The target is the COX assembly mitochondrial protein of Rhodosorus marinus.

Target sequence: MSTSEDLKERLPVPKANILIAAAWEIGQKCAEENIKFAKCKAEETHIDHCTREAKQVQNCVHRTLVQCNEQCPAEFEEFRHCLQTRPLVLLKLEDCKEHKFKFRNCMARSDKELEAAAEFRNKVWKVEKEQ

Starting minibinder sequence: MESEEVLYKILEIGEDPENMEPAIVAMSLFAYIAQKYGEDLDEVDPKKIYRKLKKFQKENGLSDDVIEIFRKVLL

In silico complex, binder last:
């Protein structure tokens, strides 16, 4: 039952294992949004003061998760599922370190490839303009 | 305590709706600071990162609310 008629447009909150699997990427890619939120909260604020900043954080998190799933779907899925399934020892996360390494290396390679492609398009555009 | 265990505990605090965004932001800043200072991907010391995060907080005027979530898990 809804406790409010004020339907706030918010993206679904991802499960903890998903957020942790992507934490490195979110920290890197959403730094500006996270810092802006934390600065806003430093001001004397009412509960609804930082709603815009909170939404920007949520949007960046979801955008980053989409990137993880598009660029490295198999590696991301294996890592986030490893974090969820720990049948023997819940306090030992080192079993997932190989999956973590593979995922982070995949994202680093994919990001470099996308940056190189973008620079090539910009270079082609400059040559076309000079002609 | 391993970095992932710290992050799980931070996000457990975020299950309370009041703490959800601060917990996500705390998780993200932890990872950001670790990356910024070139820490080993698999050997990050959470207490060292916390100390660097406190310095970053003072330099940038960040809310105590976000840092307090991290402190509760570590200290």
């Amino acid at each position: 039952m809804s406790t409010s008629e004020d339907l706030k447009e918010r993206l679904p909150v991802p499960k903890a294992n998903i957020l942790i699997a992507a934490a490195w990427e979110i920290g890197q890619k959403c730094a500006e949004e996270n810092i802006k939120f934390a600065k806003c909260k430093a001001e004397e604020t009412h509960i609804d003061h930082c709603t815009r900043e909170a939404k920007q954080v949520q949007n960046c998190v979801h955008r980053t998760l989409v990137q993880c799933n598009e660029q490295c779907p198999a590696e991301f899925e294996e890592f986030r599922h490893c974090l969820q399934t720990r049948p023997l020892v819940l306090l030992k996360l080192e079993d997932c370190k190989e999956h973590k390494f593979k995922f982070r290396n995949c994202m680093a390679r994919s990001d470099k490839e996308l940056e190189a492609a973008a620079e090539f398009r910009n270079k082609v555009w400059k040559v076309e303009k000079e002609q | 305590m391993e970095s992932e265990e710290v992050l799980y505990k931070i996000l457990e605090i975020g299950e309370d709706p009041e703490n959800m965004e601060p917990a996500i932001v705390a998780m993200s800043l932890f990872a950001y600071i670790a990356q910024k200072y070139g820490e080993d991907l698999d050997e990050v010391d959470p207490k060292k990162i916390y100390r660097k995060l406190k310095k970053f907080q003072k330099e940038n005027g960040l809310s105590d609310d976000v840092i307090e979530i991290f402190r509760k898990v570590l200290l």

All structures here are computed, and every verdict rests on a prediction of interface quality, not on a binding measurement.

The first mutant, S28H/F56E, has a far weaker modelled interaction than the starting design. The binder's Ser28, in helix 2, only grazes target Ile26, Gly27 and Asn34, and histidine there packs against Ile26. In binder helix 3, Phe56 rests on target Ile35, a contact that glutamate gives up. Crowding at position 28 and the loss of a nonpolar partner for Ile35 are both plausible causes. The starting design remains the current lead.

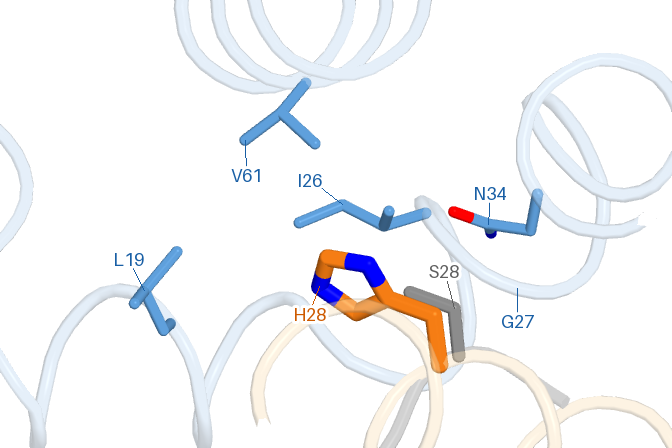
S28H beside target Ile26, Gly27 and Asn34, with the old side chain in gray, the new one in orange and target residues in blue. Throughout, dashed lines are the polar contacts of just the one model drawn; the text counts only contacts that most of the models share.

L7S/E21S is also predicted to be strongly deleterious, and is set aside. In the current lead, Leu7 of helix 1 packs on target Ile20, while Glu21 of helix 2 lies against target Phe37 and Ala54, pairs with Arg10 and hydrogen-bonds to Gln58. The mutant cannot be placed on the target with confidence. Serine is probably too short to do the job at one or both sites.

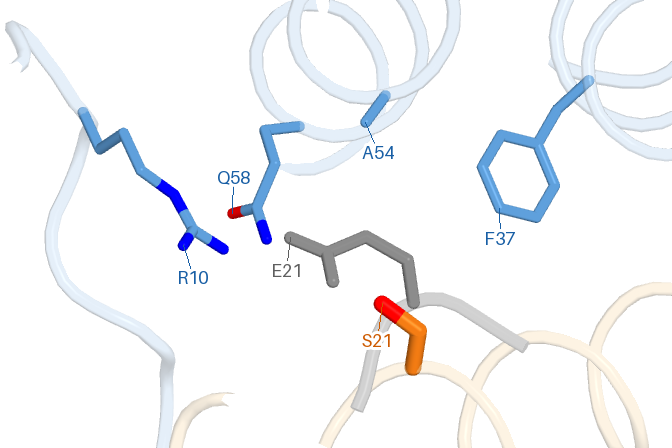
E21S, laid onto the earlier design's pose, with target Arg10, Phe37, Ala54 and Gln58.

With P22D/L41E, predicted affinity is higher. In binder helix 2, Asp22 trades proline's contact with target Phe37 for a salt bridge to target Lys41, which binder Asp65 now also engages. The binder's loop residue Glu41 still packs on target Trp24, as leucine did, and adds a salt bridge to target Arg104. Matching these positive charges may explain the gain, though neither change is tested alone. This mutant becomes the current lead.

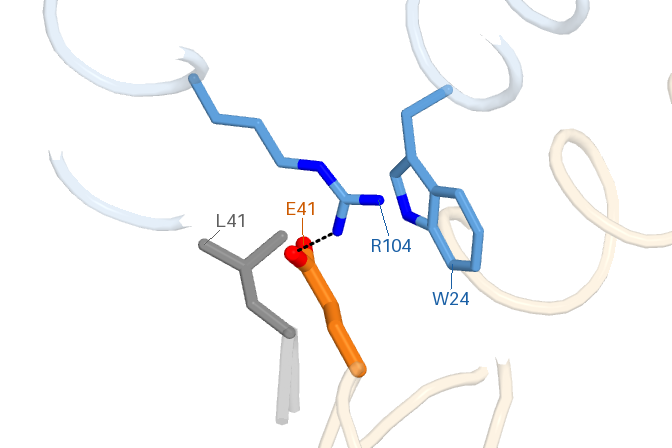
L41E with target Trp24 and Arg104.

S28W/D65Y is far inferior by the score and is dropped. Tryptophan at binder position 28 reaches target Ala23, Ile26, Asn34, Val57 and Val61, but the binder's Val25 loses Val57, and its Met27 loses Ala23 and Ile26. In binder helix 4, tyrosine forfeits Asp65's salt bridge to target Lys41. As with histidine, a ring at position 28 may displace its neighbours, although the accompanying change could be responsible in each case.

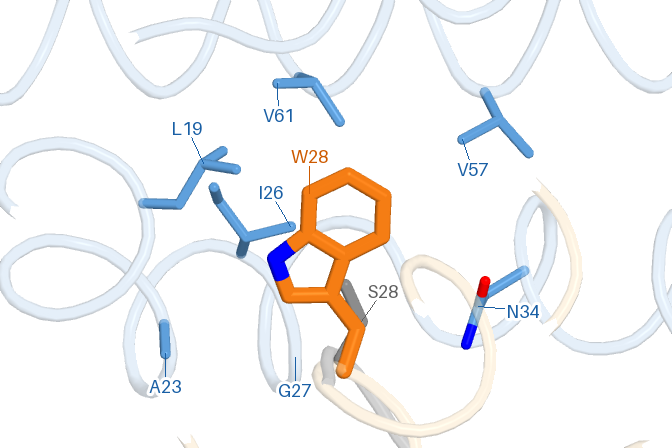
S28W among target Ala23, Ile26, Asn34, Val57 and Val61.

The modelled interaction gets stronger with E21M/I24L, both in binder helix 2. Glu21 has only a marginal hold on the target in the current lead, whereas methionine packs on target Phe37, Ala54, Val57 and Gln58. Binder Ile24 merely brushes target Val57 and Val61, while leucine settles against both and against Leu19. A long, flexible, uncharged side chain seems well suited to this largely hydrophobic patch. Both changes are carried forward into the current lead.

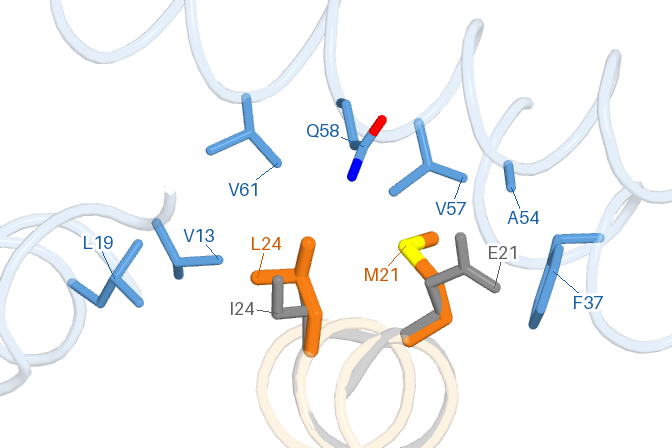
E21M and I24L with target Leu19, Phe37, Ala54, Val57, Gln58 and Val61.

E4V/L7F, in binder helix 1, is predicted to be neutral and is not adopted. Valine keeps Glu4's contact with target Leu93 but loses Ile20 and the salt bridge to Lys100. Binder Glu41 pairs with that lysine instead, perhaps compensating. Phenylalanine covers the same target residues as Leu7, namely Ile20, Ala23 and Trp24, so this site appears to accept either large hydrophobic residue.

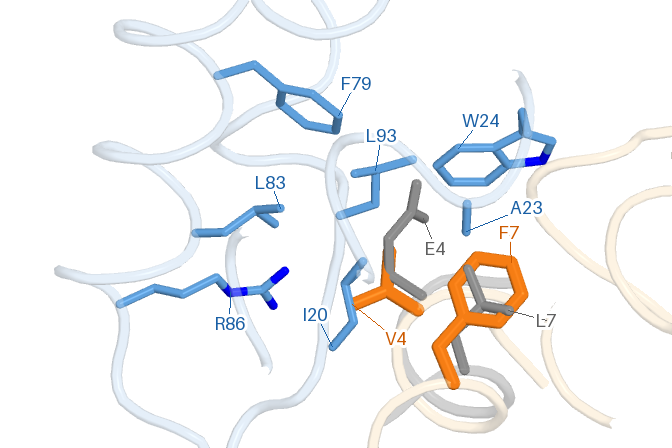
E4V and L7F with target Ile20, Ala23, Trp24 and Leu93.

Predicted affinity hardly moves with M27F/K48E, so the current lead stays. Met27, in binder helix 2, touches target Leu19, Ala23 and Ile26, and phenylalanine exchanges Ile26 for Ile20, trading one nonpolar contact for another. Position 48, in binder helix 3, has no lasting contact with the target as either lysine or glutamate.

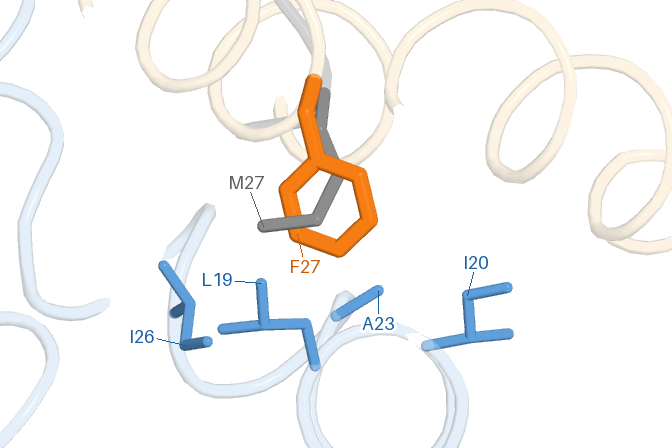
M27F with target Leu19, Ile20, Ala23 and Ile26.

M27F/A34L is likewise expected neither to help nor to hurt, and is not kept. Binder Phe27 again lies on target Leu19, Ile20 and Ala23. Further along helix 2, Ala34 packs on target Trp24, which leucine only skims. A larger side chain does not necessarily pack more closely.

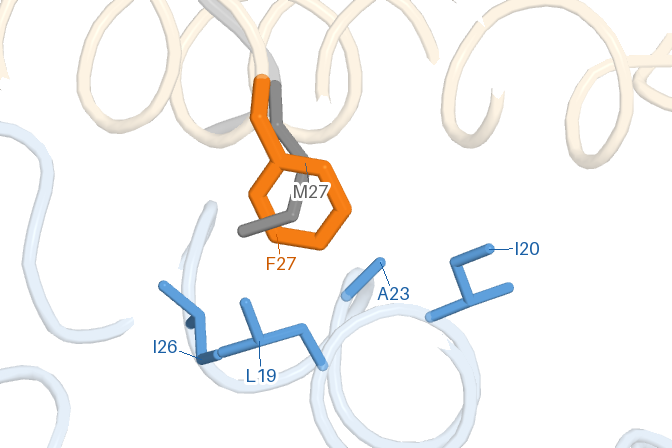
M27F, from the M27F/A34L mutant, beside target Leu19, Ile20, Ala23 and Ile26.

Y8K/K52L is level with the current lead by the score and does not replace it. Lysine loosens the contact that Tyr8, in binder helix 1, makes with target Ile20. Position 52, in binder helix 3, has no stable target contact before or after. The tyrosine thus seems dispensable, perhaps because binder Leu7 and Leu11 also cover Ile20.

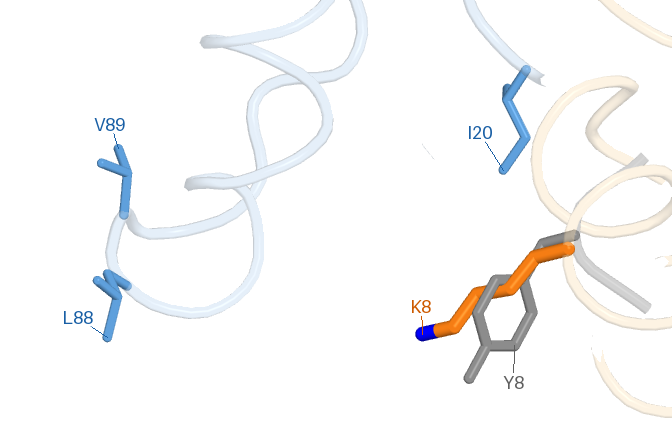
Y8K near target Ile20, Leu88 and Val89.

E5Y/D42N leaves the modelled interaction about as strong as before and is passed over. In binder helix 1, Glu5 has no persistent partner, and tyrosine only grazes target Leu88 and Leu91. The binder's loop residue Asp42 packs on target Lys97 and forms a salt bridge with Lys100. Asparagine keeps the packing and substitutes a hydrogen bond, which apparently suffices.

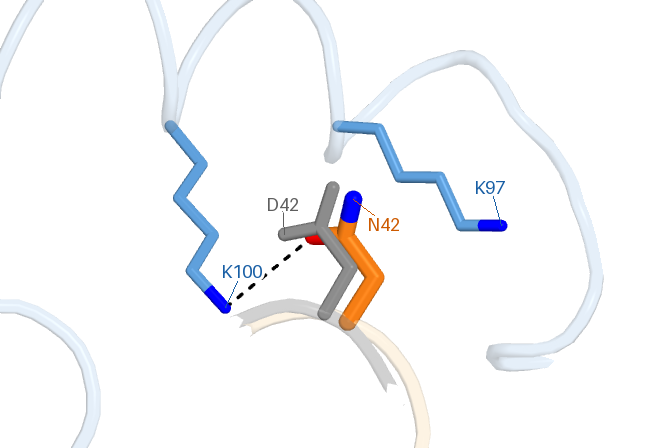
D42N with target Lys97 and Lys100.

E4K/L24F is expected to hurt, and the current lead is retained. Lysine at binder position 4 loses the salt bridge to target Lys100 and the firm packing on Ile20 and Leu93. At binder position 24, phenylalanine keeps target Leu19 but loses Val57 and Val61. Valine at position 4 is tolerated without that salt bridge, so likelier causes are a positive charge near the target's lysine, a poorly fitting ring at position 24, or both.

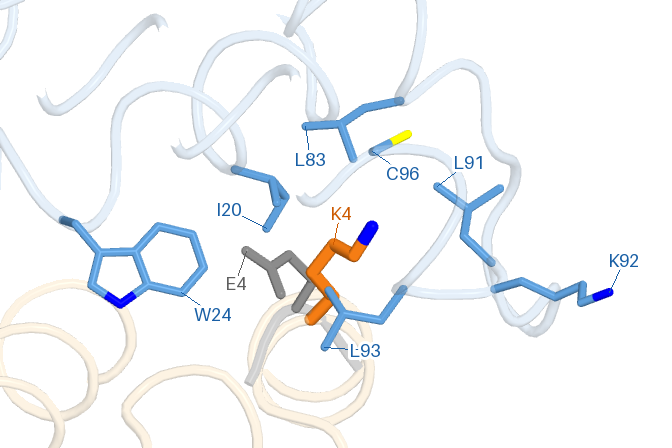
E4K near target Ile20, Trp24, Leu83, Leu91, Leu93 and Cys96.

The helix 1 changes S3T/E5R are predicted to be neutral and are not carried forward. Threonine preserves binder Ser3's contact with target Trp24, and arginine at position 5 just brushes target Leu91. Binder Gln35 loses its hydrogen bonds to target Gln28 and Arg104 while binder Tyr8 gains one to the backbone of target Leu83, with no clear net effect.

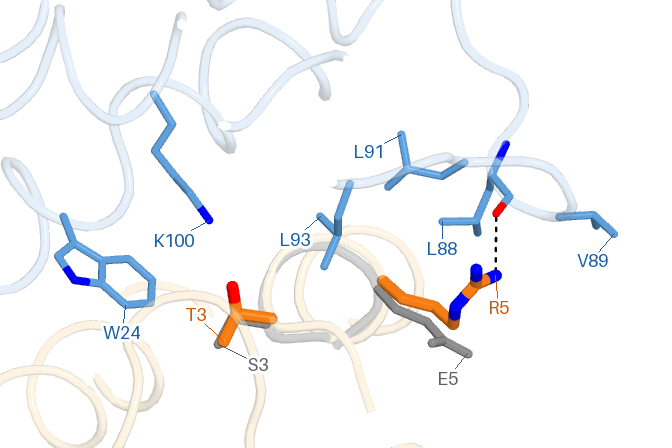
S3T and E5R near target Trp24 and Leu91.

Predicted affinity is lower for S3W/A31I, which is discarded. Tryptophan at binder position 3 loses target Trp24 and scarcely reaches Lys100. In binder helix 2, isoleucine keeps Ala31's contacts with target Ala23 and Trp24 and adds Gly27, but binder Tyr32 loses Gly27 and binder Leu7 loses Ala23. Extra bulk at either site may disturb the close fit against this target helix.

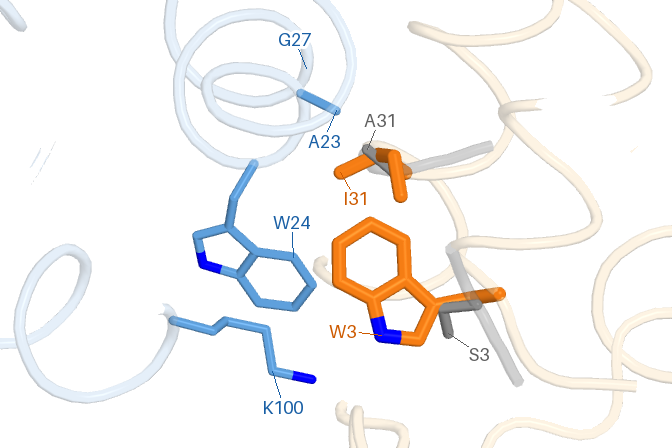
S3W and A31I with target Ala23, Trp24, Gly27 and Lys100.

E2D/Y32F is neither superior nor inferior by the score, and the current lead stands. Near the binder's N-terminus, the shorter aspartate gives up Glu2's contact with target Leu93. In binder helix 2, phenylalanine lies on target Gly27 and Ala31 just as Tyr32 does, suggesting that the hydroxyl adds little to the ring's packing.

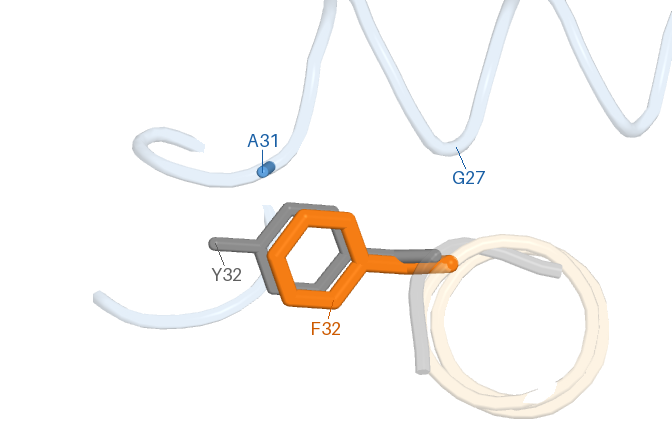
Y32F against target Gly27 and Ala31.

D22P/L24I restores two starting residues with little change in predicted affinity, and is not adopted. Proline removes binder Asp22's salt bridge to target Lys41, and isoleucine loosens binder Leu24's packing on target Leu19, Val57 and Val61. The binder's Met21 and Glu41 remain, so they may account for more of the earlier gains than their partners do.

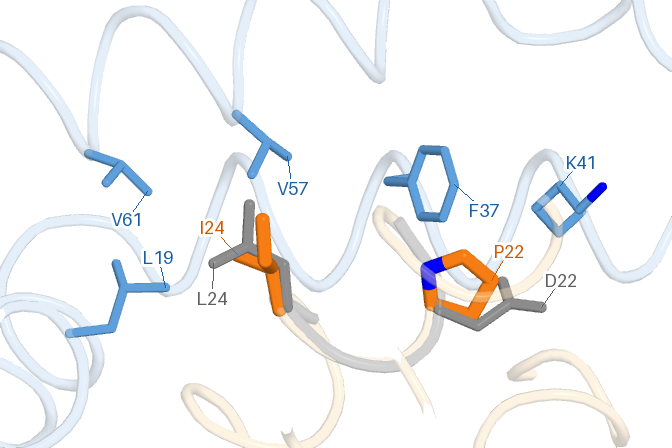
D22P and L24I with target Leu19, Phe37, Lys41, Val57 and Val61.

L24I/E41R is predicted to be neutral too, leaving the current lead in place. Binder Ile24 again sits loosely against target Val57 and Val61. Arginine at binder position 41 loses glutamate's packing on target Trp24, its backbone hydrogen bond to Lys100 and its salt bridge to Arg104. It packs on target Phe101 instead, while binder Asp42 gains a salt bridge to target Lys97. These new contacts may compensate, and a negative charge at position 41 does not appear essential.

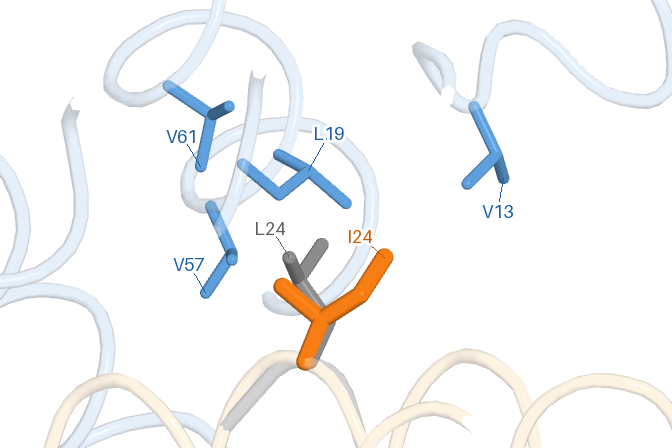
L24I with target Val13, Leu19, Val57 and Val61.

The best design overall is therefore E21M/P22D/I24L/L41E. Its interface is predicted with confidence, and it is far superior to the starting design by the score.

Final sequence: MESEEVLYKILEIGEDPENMMDALVAMSLFAYIAQKYGEDEDEVDPKKIYRKLKKFQKENGLSDDVIEIFRKVLL

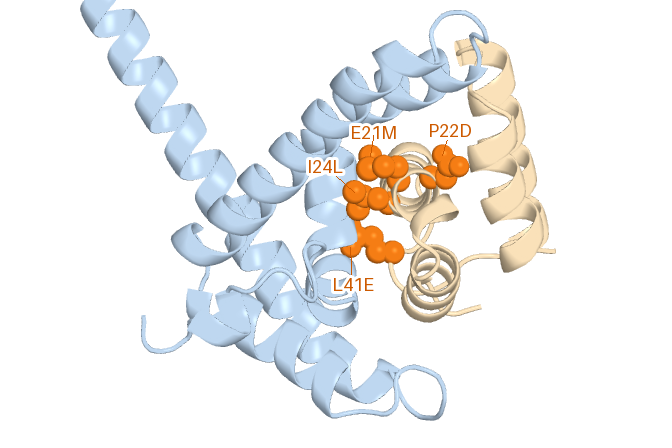
The final complex, with the target in pale blue, the binder in pale orange and the side chains that differ from the start as orange spheres.

The predictions favor a binder whose first two helices cover the target's hydrophobic surfaces. Binder Leu7, Leu11 and Met27 cover the region of target Leu19, Ile20 and Ala23, and phenylalanine is tolerated at positions 7 and 27. Binder Met21, Leu24 and Val25 cover the patch formed by target Phe37, Ala54, Val57 and Val61, with methionine at 21 the likeliest source of improvement and leucine or isoleucine acceptable at 24. An aromatic ring at binder position 32 lies on target Gly27 and Ala31, and Phe56 covers target Ile35. Around this core, acidic residues at binder positions 4, 22, 41, 42 and 65 complement target Lys41, Lys100 and Arg104, although most can be replaced in a neutral mutant.

The predictions also favor keeping binder positions 3, 28 and 31 small. They count against serine at 7 and 21, lysine at 4, phenylalanine at 24, glutamate at 56 and tyrosine at 65. Because these changes all come in pairs, each is a warning about a combination and does not establish that either residue is harmful alone.